Researcher: A phenylalanine on one of the target's strands lies beneath several side chains of a 92-residue minibinder. The target is RNA 2',3'-cyclic phosphodiesterase from Planctomycetota.

Target sequence: MIPYQQTLRLFVAVELSPGVRRKLMDAQRRLAPECPDVRWTREDALHLTVRFIGDAPVGQVEALAKALTAQAREVEPVDLRVEGLGCFPAAGRVRVIWAGAEEETGDLARLAENVDRALAELGYPSDGKPFRPHITLGRLKEDRSGGAVRRAVEGAAFRGGVEGVDELVLMASDLSSRGPRYSVISHHALGEIE

Starting binder: MSEEEREYRRFVKFAENFIEALENGKEYDEERALDYAMYFDEEILKFAPTGDEEKLLRIMLRFAGAAPKYFSEEELEDMLEYFMRKLEARHQ

Backbone model:
């Protein structure tokens, strides 16, 4: 008898290399003195989301992973330039501080679209969201800084370097009072593997 | 169709779908709602053709009416004011 229930909150992501993570953490530390009340993303939670899946039964994990492997092998590794800092919303009080990520080829965006389609066929319909890669550095429940957070972020230069994307990861999140905790479920290498 | 026109259409369609879902009572966790809102705050303006300003204003007004569960009144006012200023700057 299979135990009833357990679901996981899943998403597809790119993990960041130690070098890029260190530079992102450096940026957070440089901003922190001028950015009160920010909940800075923990080092082990820094990532770039490719596709949100949502709640999925544990029994679905194997099918999801197989689909990711099939799509990932079709795309050669991709370089992402991690640079620039921004705020959301674009004006006024700040809710999110983020670092930018861009690719030159569009290969990762095409992979994201193919993953989206494959997941829809498995019963996880597309939300239609365009793929716009970014890395969340921090969040605010309420920005009481009178513009200081925005000025600090928009006045800062940031170069995180190039992230060599050579795999996708299937991630589970556990939303707790202390923020999300993430676990890697599976790894899906880009390109052909011998 | 140009790549810019394609991107604009995708953003408009995504924005309208998201707003409609909110109006119909769909619940999102905060992280997902913020992530979705980020796409049409600046991105929709980036690709918008000249002449679509009235349509874009209607989209933002609908969003402001649909999103108070996820954004404070002050935040929505700031977003709307910014958007309106950007649209006015495109107006001769």
């Amino acid at each position: 008898m299979i135990p009833y229930q357990q679901t996981l909150r899943l998403f597809v992501a790119v993990e960041l290399s130690p070098g890029v993570r260190r530079k992102l953490m450096d940026a957070q530390r440089r901003l922190a003195p001028e950015c009160p009340d920010v909940r800075w993303t923990r080092e082990d939670a820094l990532h770039l989301t490719v596709r949100f899946i949502g709640d999925a039964p544990v029994g679905q994990v194997e099918a999801l992973a197989k689909a990711l492997t099939a799509q990932a092998r079709e795309v050669e590794p991709v370089d992402l330039r991690v640079e620039g800092l921004g705020c959301f919303p674009a004006a006024g009080r700040v809710r999110v501080i983020w670092a930018g990520a861009e690719e030159e080829t569009g290969d990762l965006a095409r992979l994201a679209e193919n993953v989206d389609r494959a997941l829809a066929e498995l019963g996880y319909p597309s939300d239609g969201k365009p793929f716009r890669p970014h890395i969340t550095l921090g969040r605010l429940k309420e920005d009481r800084s009178g513009g200081a957070v925005r000025r600090a972020v928009e006045g800062a230069a940031f170069r995180g370097g190039v992230e060599g994307v050579d795999e996708l990861v299937l991630m589970a999140s556990d939303l707790s009072s202390r923020g999300p905790r993430y676990s890697v479920i599976s790894h899906h290498a880009l390109g052909e593997i011998e | 169709m140009s790549e810019e026109e394609r991107e604009y259409r995708r953003f408009v369609k995504f924005a309208e779908n998201f707003i409609e879902a909110l109006e119909n009572g769909k619940e999102y966790d905060e992280e997902r709602a913020l992530d979705y809102a980020m796409y049409f705050d600046e991105e929709i303006l980036k690709f918008a053709p000249t002449g679509d300003e009235e349509k874009l204003l209607r989209i933002m007004l609908r969003f402001a009416g649909a999103a108070p569960k996820y954004f404070s009144e002050e935040e929505l006012e700031d977003m709307l004011e910014y958007f309106m200023r950007k649209l006015e700057a495109r107006h001769q």

Modeller: That is the target's Phe88, covered by the binder's Ala37, Met38, Asp41, Phe71 and Met79. Every structure and binding outcome here is computed, not measured.

Researcher: The first trial changes the binder's phenylalanine 14 to tyrosine in helix 1, and phenylalanine 71 to tyrosine in a loop.

Modeller: The predicted effect is strongly negative, and no reliable pose emerges. Phe14 originally rests on target residues 128 to 130, and Phe71 on Phe88. Either added hydroxyl may be hard to accommodate.

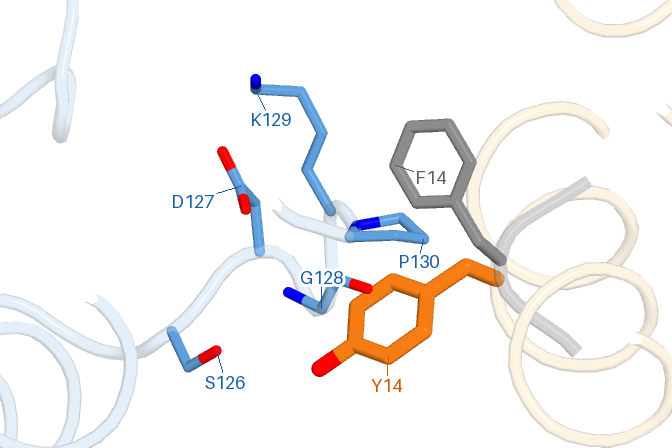
Phenylalanine 14 to tyrosine, overlaid on the earlier pose by target Ser126 to Pro130, with the old side chain gray, the new orange and target residues blue. Here and below, any dashes link polar atoms that lie close in one sampled model; some don't hold up in repeat predictions, and the text doesn't count them.

Researcher: What about glutamate 74 to serine, in helix 4?

Modeller: Predicted binding is essentially unchanged. A glancing contact with the target's Arg93 becomes a hydrogen bond, without evident benefit, so Glu74 stays.

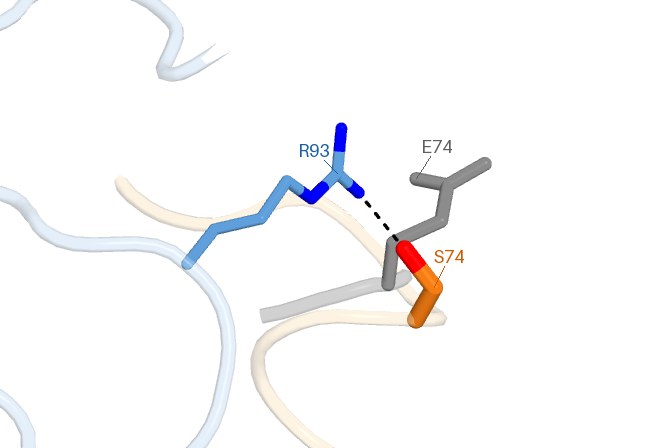
Glutamate 74 to serine, beside target Arg93.

Researcher: Tyrosine 70 to aspartate in the loop, with aspartate 78 to tyrosine in helix 4?

Modeller: That is a much poorer predicted binder, with no dependable placement. Tyr70's backbone originally hydrogen-bonds to the target's Arg95, and Asp78 lies against its Gly92. The loop may be disturbed, or the new ring crowded.

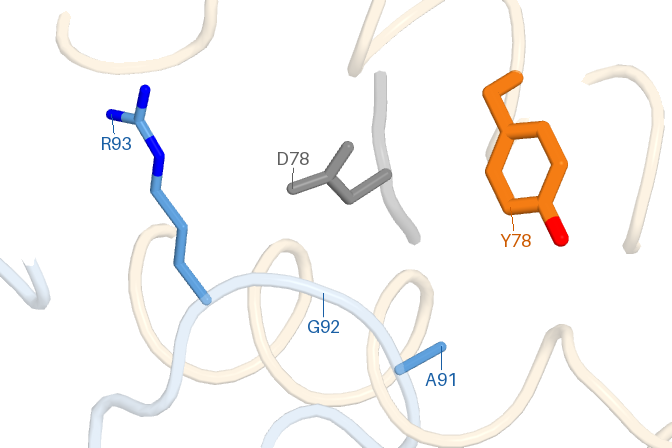
Aspartate 78 to tyrosine, overlaid on the earlier pose near target Ala91, Gly92 and Arg93.

Researcher: Alanine 37 to leucine, in helix 2?

Modeller: The predicted effect is large and negative. Leucine still contacts the target's Phe88, but the binder's Tyr39 loses its hydrogen bond to the target's Pro130 backbone, though Asp78 gains a salt bridge to target Arg93. The extra bulk probably nudges the helix.

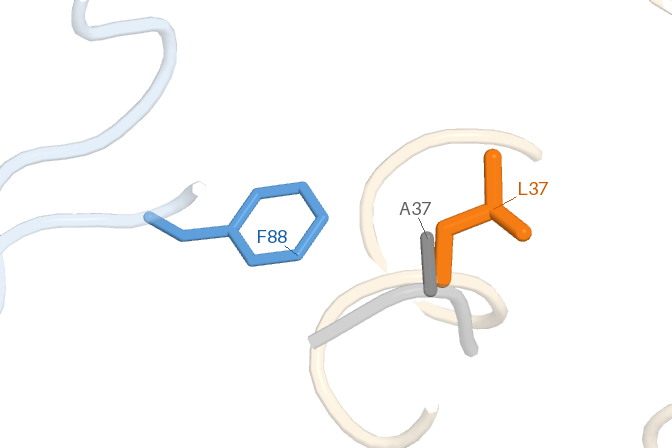
Alanine 37 to leucine, at target Phe88.

Researcher: In the same helix, leucine 34 to tryptophan and tyrosine 39 to tryptophan?

Modeller: A far poorer predicted binder results, and its pose is uncertain. Leu34 normally fits against the target's Arg95 and Val96, while Tyr39 lies along its Lys129, Pro130 and Arg132. One or both tryptophans may be too large.

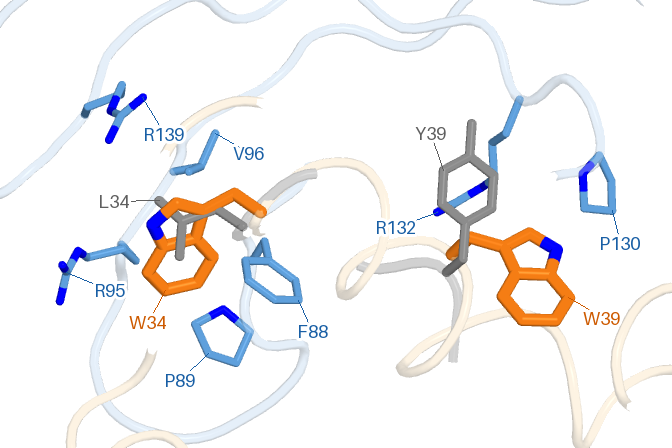
Leucine 34 and tyrosine 39 to tryptophan, with target residues including Arg95, Val96, Pro130 and Arg132.

Researcher: Arginine 32 to glutamate and tyrosine 36 to asparagine, also in helix 2?

Modeller: This is a better predicted binder and becomes the best design so far. Glu32 keeps arginine's contact with the target's Phe52. Asn36 gives up tyrosine's hold on target Asp127 but hydrogen-bonds to Lys129. The binder's Glu31 and Asp35 now reach Phe52, and Asp35 bonds to target His134. Added negative charge may suit this basic surface, though neither mutation is tested alone.

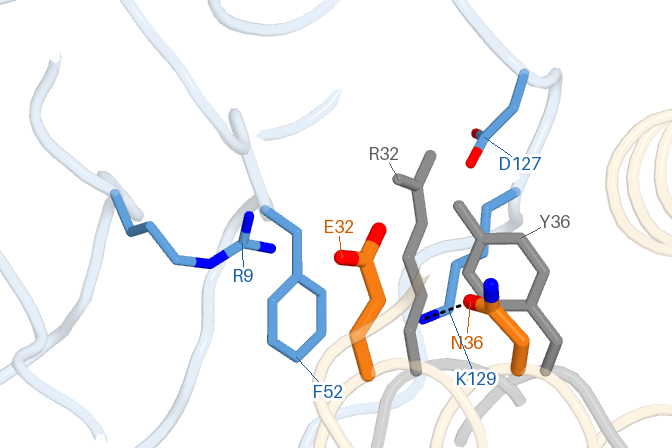
Arginine 32 to glutamate and tyrosine 36 to asparagine, among target Arg9, Phe52, Asp127 and Lys129.

Researcher: From there, leucine 34 to tyrosine, with tyrosine 82 to phenylalanine in helix 4?

Modeller: The predicted effect is sharply negative. Tyr34 hydrogen-bonds to the target's Arg95 but leaves Val96, and the binder's Glu30 loses its salt bridge to Arg95. Phe82 keeps the contacts with target Ala90 and Ala91, so position 34 is the likelier cause.

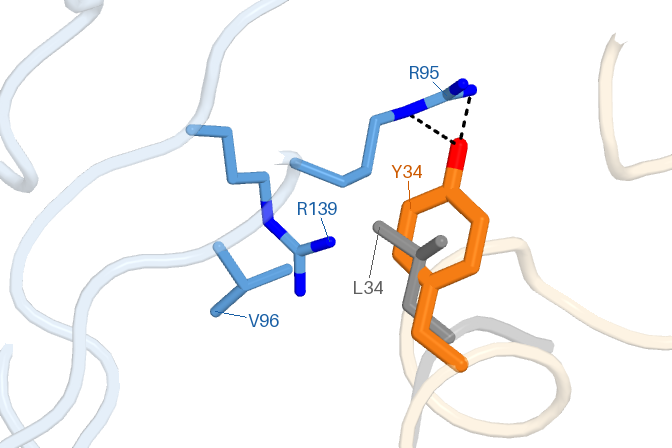
Leucine 34 to tyrosine, near target Arg95, Val96 and Arg139.

Researcher: Glutamate 30 to tyrosine, in helix 2?

Modeller: Alone, it makes a much poorer predicted binder. The salt bridge to the target's Arg95 disappears and tyrosine finds no stable partner, suggesting that the charge pair matters.

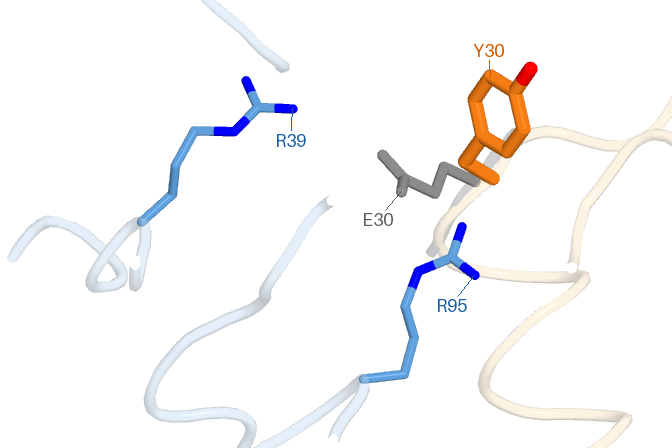
Glutamate 30 to tyrosine, near target Arg39 and Arg95.

Researcher: Aspartate 29 to tyrosine in the loop before helix 2, and aspartate 41 to methionine within that helix?

Modeller: The predicted effect is heavily negative. Tyr29 trades a salt bridge with the target's Arg9 for contacts with Phe52 and Tyr182. Met41 abandons target residues 88 to 90, including a hydrogen bond to Ala90's backbone. The pose shifts, and the binder's Glu30 switches from target Arg95 to Arg139. Both acids may help position the binder.

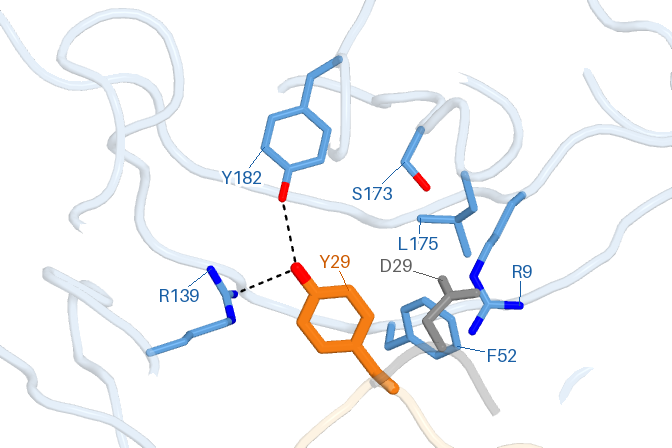
Aspartate 29 to tyrosine, with target residues including Arg9, Phe52, Leu175 and Tyr182.

Researcher: Glutamate 31 to arginine and glutamate 32 to aspartate?

Modeller: The predicted effect is about neutral, so neither is kept. Arg31 loses hydrogen bonds to the target's His47 and Tyr182 and approaches the like charges of its Arg39 and Arg139. Asp32 leaves target Phe52 and takes over the Arg9 salt bridge from the binder's Asp29, while Asp35 pairs with Arg139. Gains and losses may cancel.

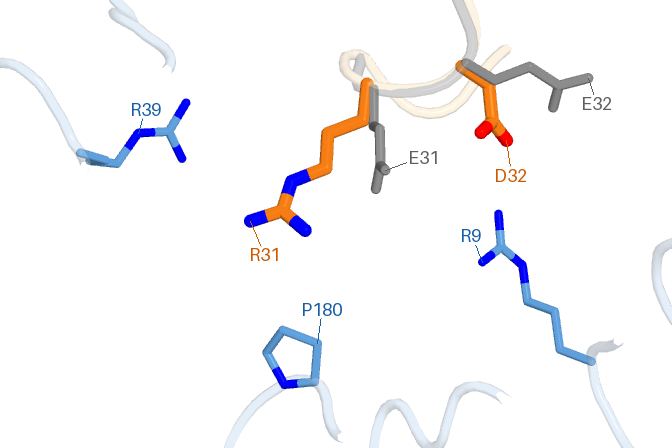
Glutamate 31 to arginine and glutamate 32 to aspartate, with the old binder overlaid on the new pose near target Arg9, Arg39 and Pro180.

Researcher: Asparagine 17 to lysine in helix 1, with aspartate 78 to serine?

Modeller: The predicted effect is positive, and this becomes the best design so far. Asn17 only grazes the target's Asp127, whereas the longer lysine lies against it and hydrogen-bonds to Ser126's backbone. Ser78 surrenders a salt bridge and a hydrogen bond to target Arg93. Lysine's reach may outweigh that loss, but the mutations are not separated.

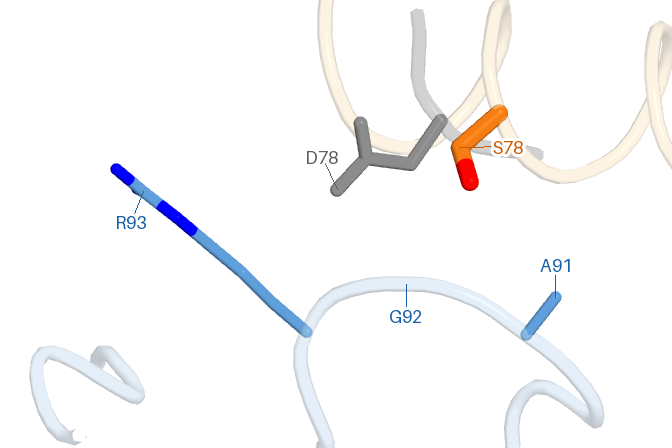
Aspartate 78 to serine, by target Ala91, Gly92 and Arg93.

Researcher: Phenylalanine 11 to tyrosine in helix 1, and phenylalanine 71 to glutamine?

Modeller: That pair gives a far poorer predicted binder. Tyr11 sits more fully on the target's Pro130, but Gln71 only skims Phe88, and the binder's Met79 loses that ring too. The hydrophobic cluster seems to loosen.

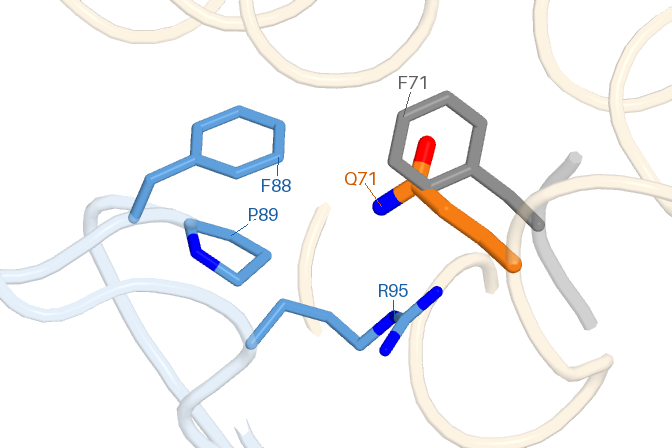
Phenylalanine 71 to glutamine, near target Phe88, Pro89 and Arg95.

Researcher: Glutamate 32 to tyrosine and tyrosine 82 to glutamine?

Modeller: Here the predicted effect is very negative. Tyr32 still meets the target's Phe52, while Gln82 keeps Ala91 but loses Ala90. The binder's Asp35 and Asp41 slip off target Phe52 and Phe88, respectively. Losing either the charge or the ring could be responsible.

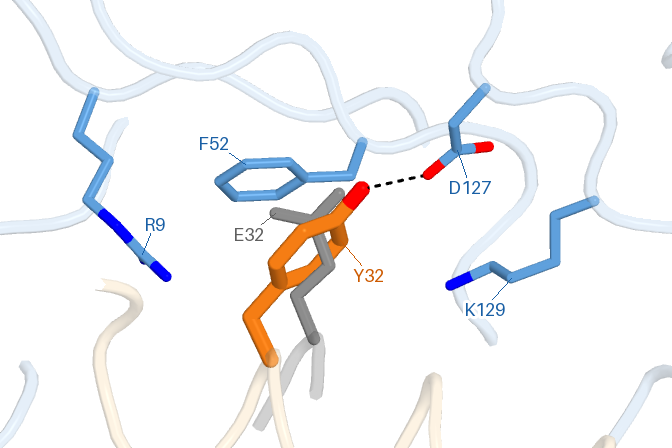
Glutamate 32 to tyrosine, among target Arg9, Phe52, Asp127 and Lys129.

Researcher: Phenylalanine 14 to histidine, with glutamate 74 to tyrosine?

Modeller: It is a much poorer predicted binder. His14 retains most of phenylalanine's contacts and bonds to the backbone of target Asp127, but the binder's Asn36 and Tyr39 lose hydrogen bonds to that loop. Tyr74 merely rests on target Arg93, where Glu74 has by now formed a salt bridge. Either change could contribute.

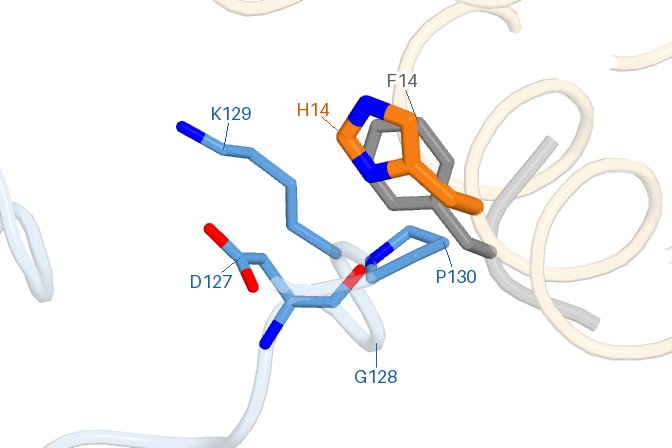
Phenylalanine 14 to histidine, against target Asp127 to Pro130.

Researcher: Glutamate 75 to lysine, in helix 4?

Modeller: The predicted effect is severely negative, leaving no trustworthy pose. Glu75 forms a salt bridge with the target's Arg95, so reversing its charge probably turns attraction into repulsion.

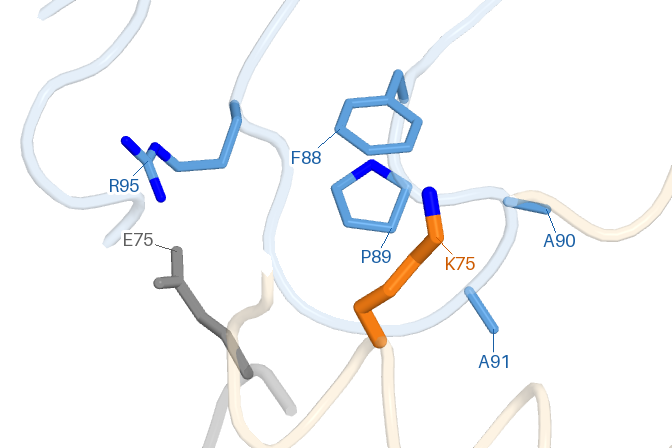
Glutamate 75 to lysine, overlaid on the earlier pose near target Phe88 to Ala91 and Arg95.

Researcher: Aspartate 41 to glutamate?

Modeller: This gives a better predicted binder, and the mutation is kept. Glu41 preserves the contacts with the target's Phe88 and Ala90, including the backbone hydrogen bond, and adds Pro89. The binder's Glu42 gains a salt bridge to target Arg132, although Tyr39 loses two backbone hydrogen bonds. One extra methylene seems to improve the fit.

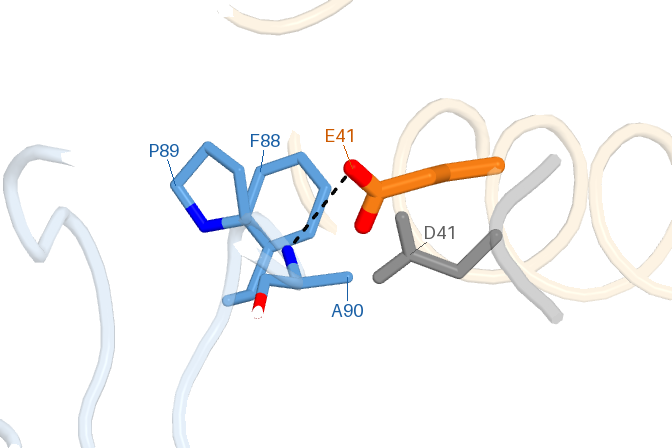
Aspartate 41 to glutamate, against target Phe88, Pro89 and Ala90.

Researcher: Which design is best overall?

Modeller: That one, carrying Lys17, Glu32, Asn36, Glu41 and Ser78. It is a far better predicted binder than the start, with a confidently modelled interface.

Final binder: MSEEEREYRRFVKFAEKFIEALENGKEYDEEEALDNAMYFEEEILKFAPTGDEEKLLRIMLRFAGAAPKYFSEEELESMLEYFMRKLEARHQ

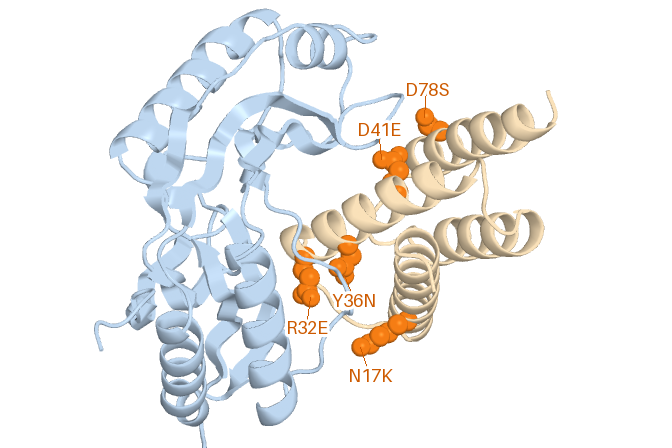
The final complex, with the target pale blue, the binder pale orange and the changed side chains as orange spheres.

Researcher: What does this target want from a binder?

Modeller: The predictions favor a snug cover for the target's Phe88: small Ala37, hydrophobic Met38, Phe71 and Met79, and Glu41 reaching Ala90's backbone. They favor acids at binder positions 30 and 75 facing target Arg95, with leucine at 34. On less direct evidence, they favor Phe14, Lys17, Asn36 and Tyr39 along the target's 126 to 132 loop, an acid at 32 near its Phe52, and a ring at 82 over its Ala90 and Ala91. They disfavor extra bulk at 37 and removing or reversing the charges facing Arg95. Paired mutations also caution against large rings at 34 and polar groups at 14 or 71.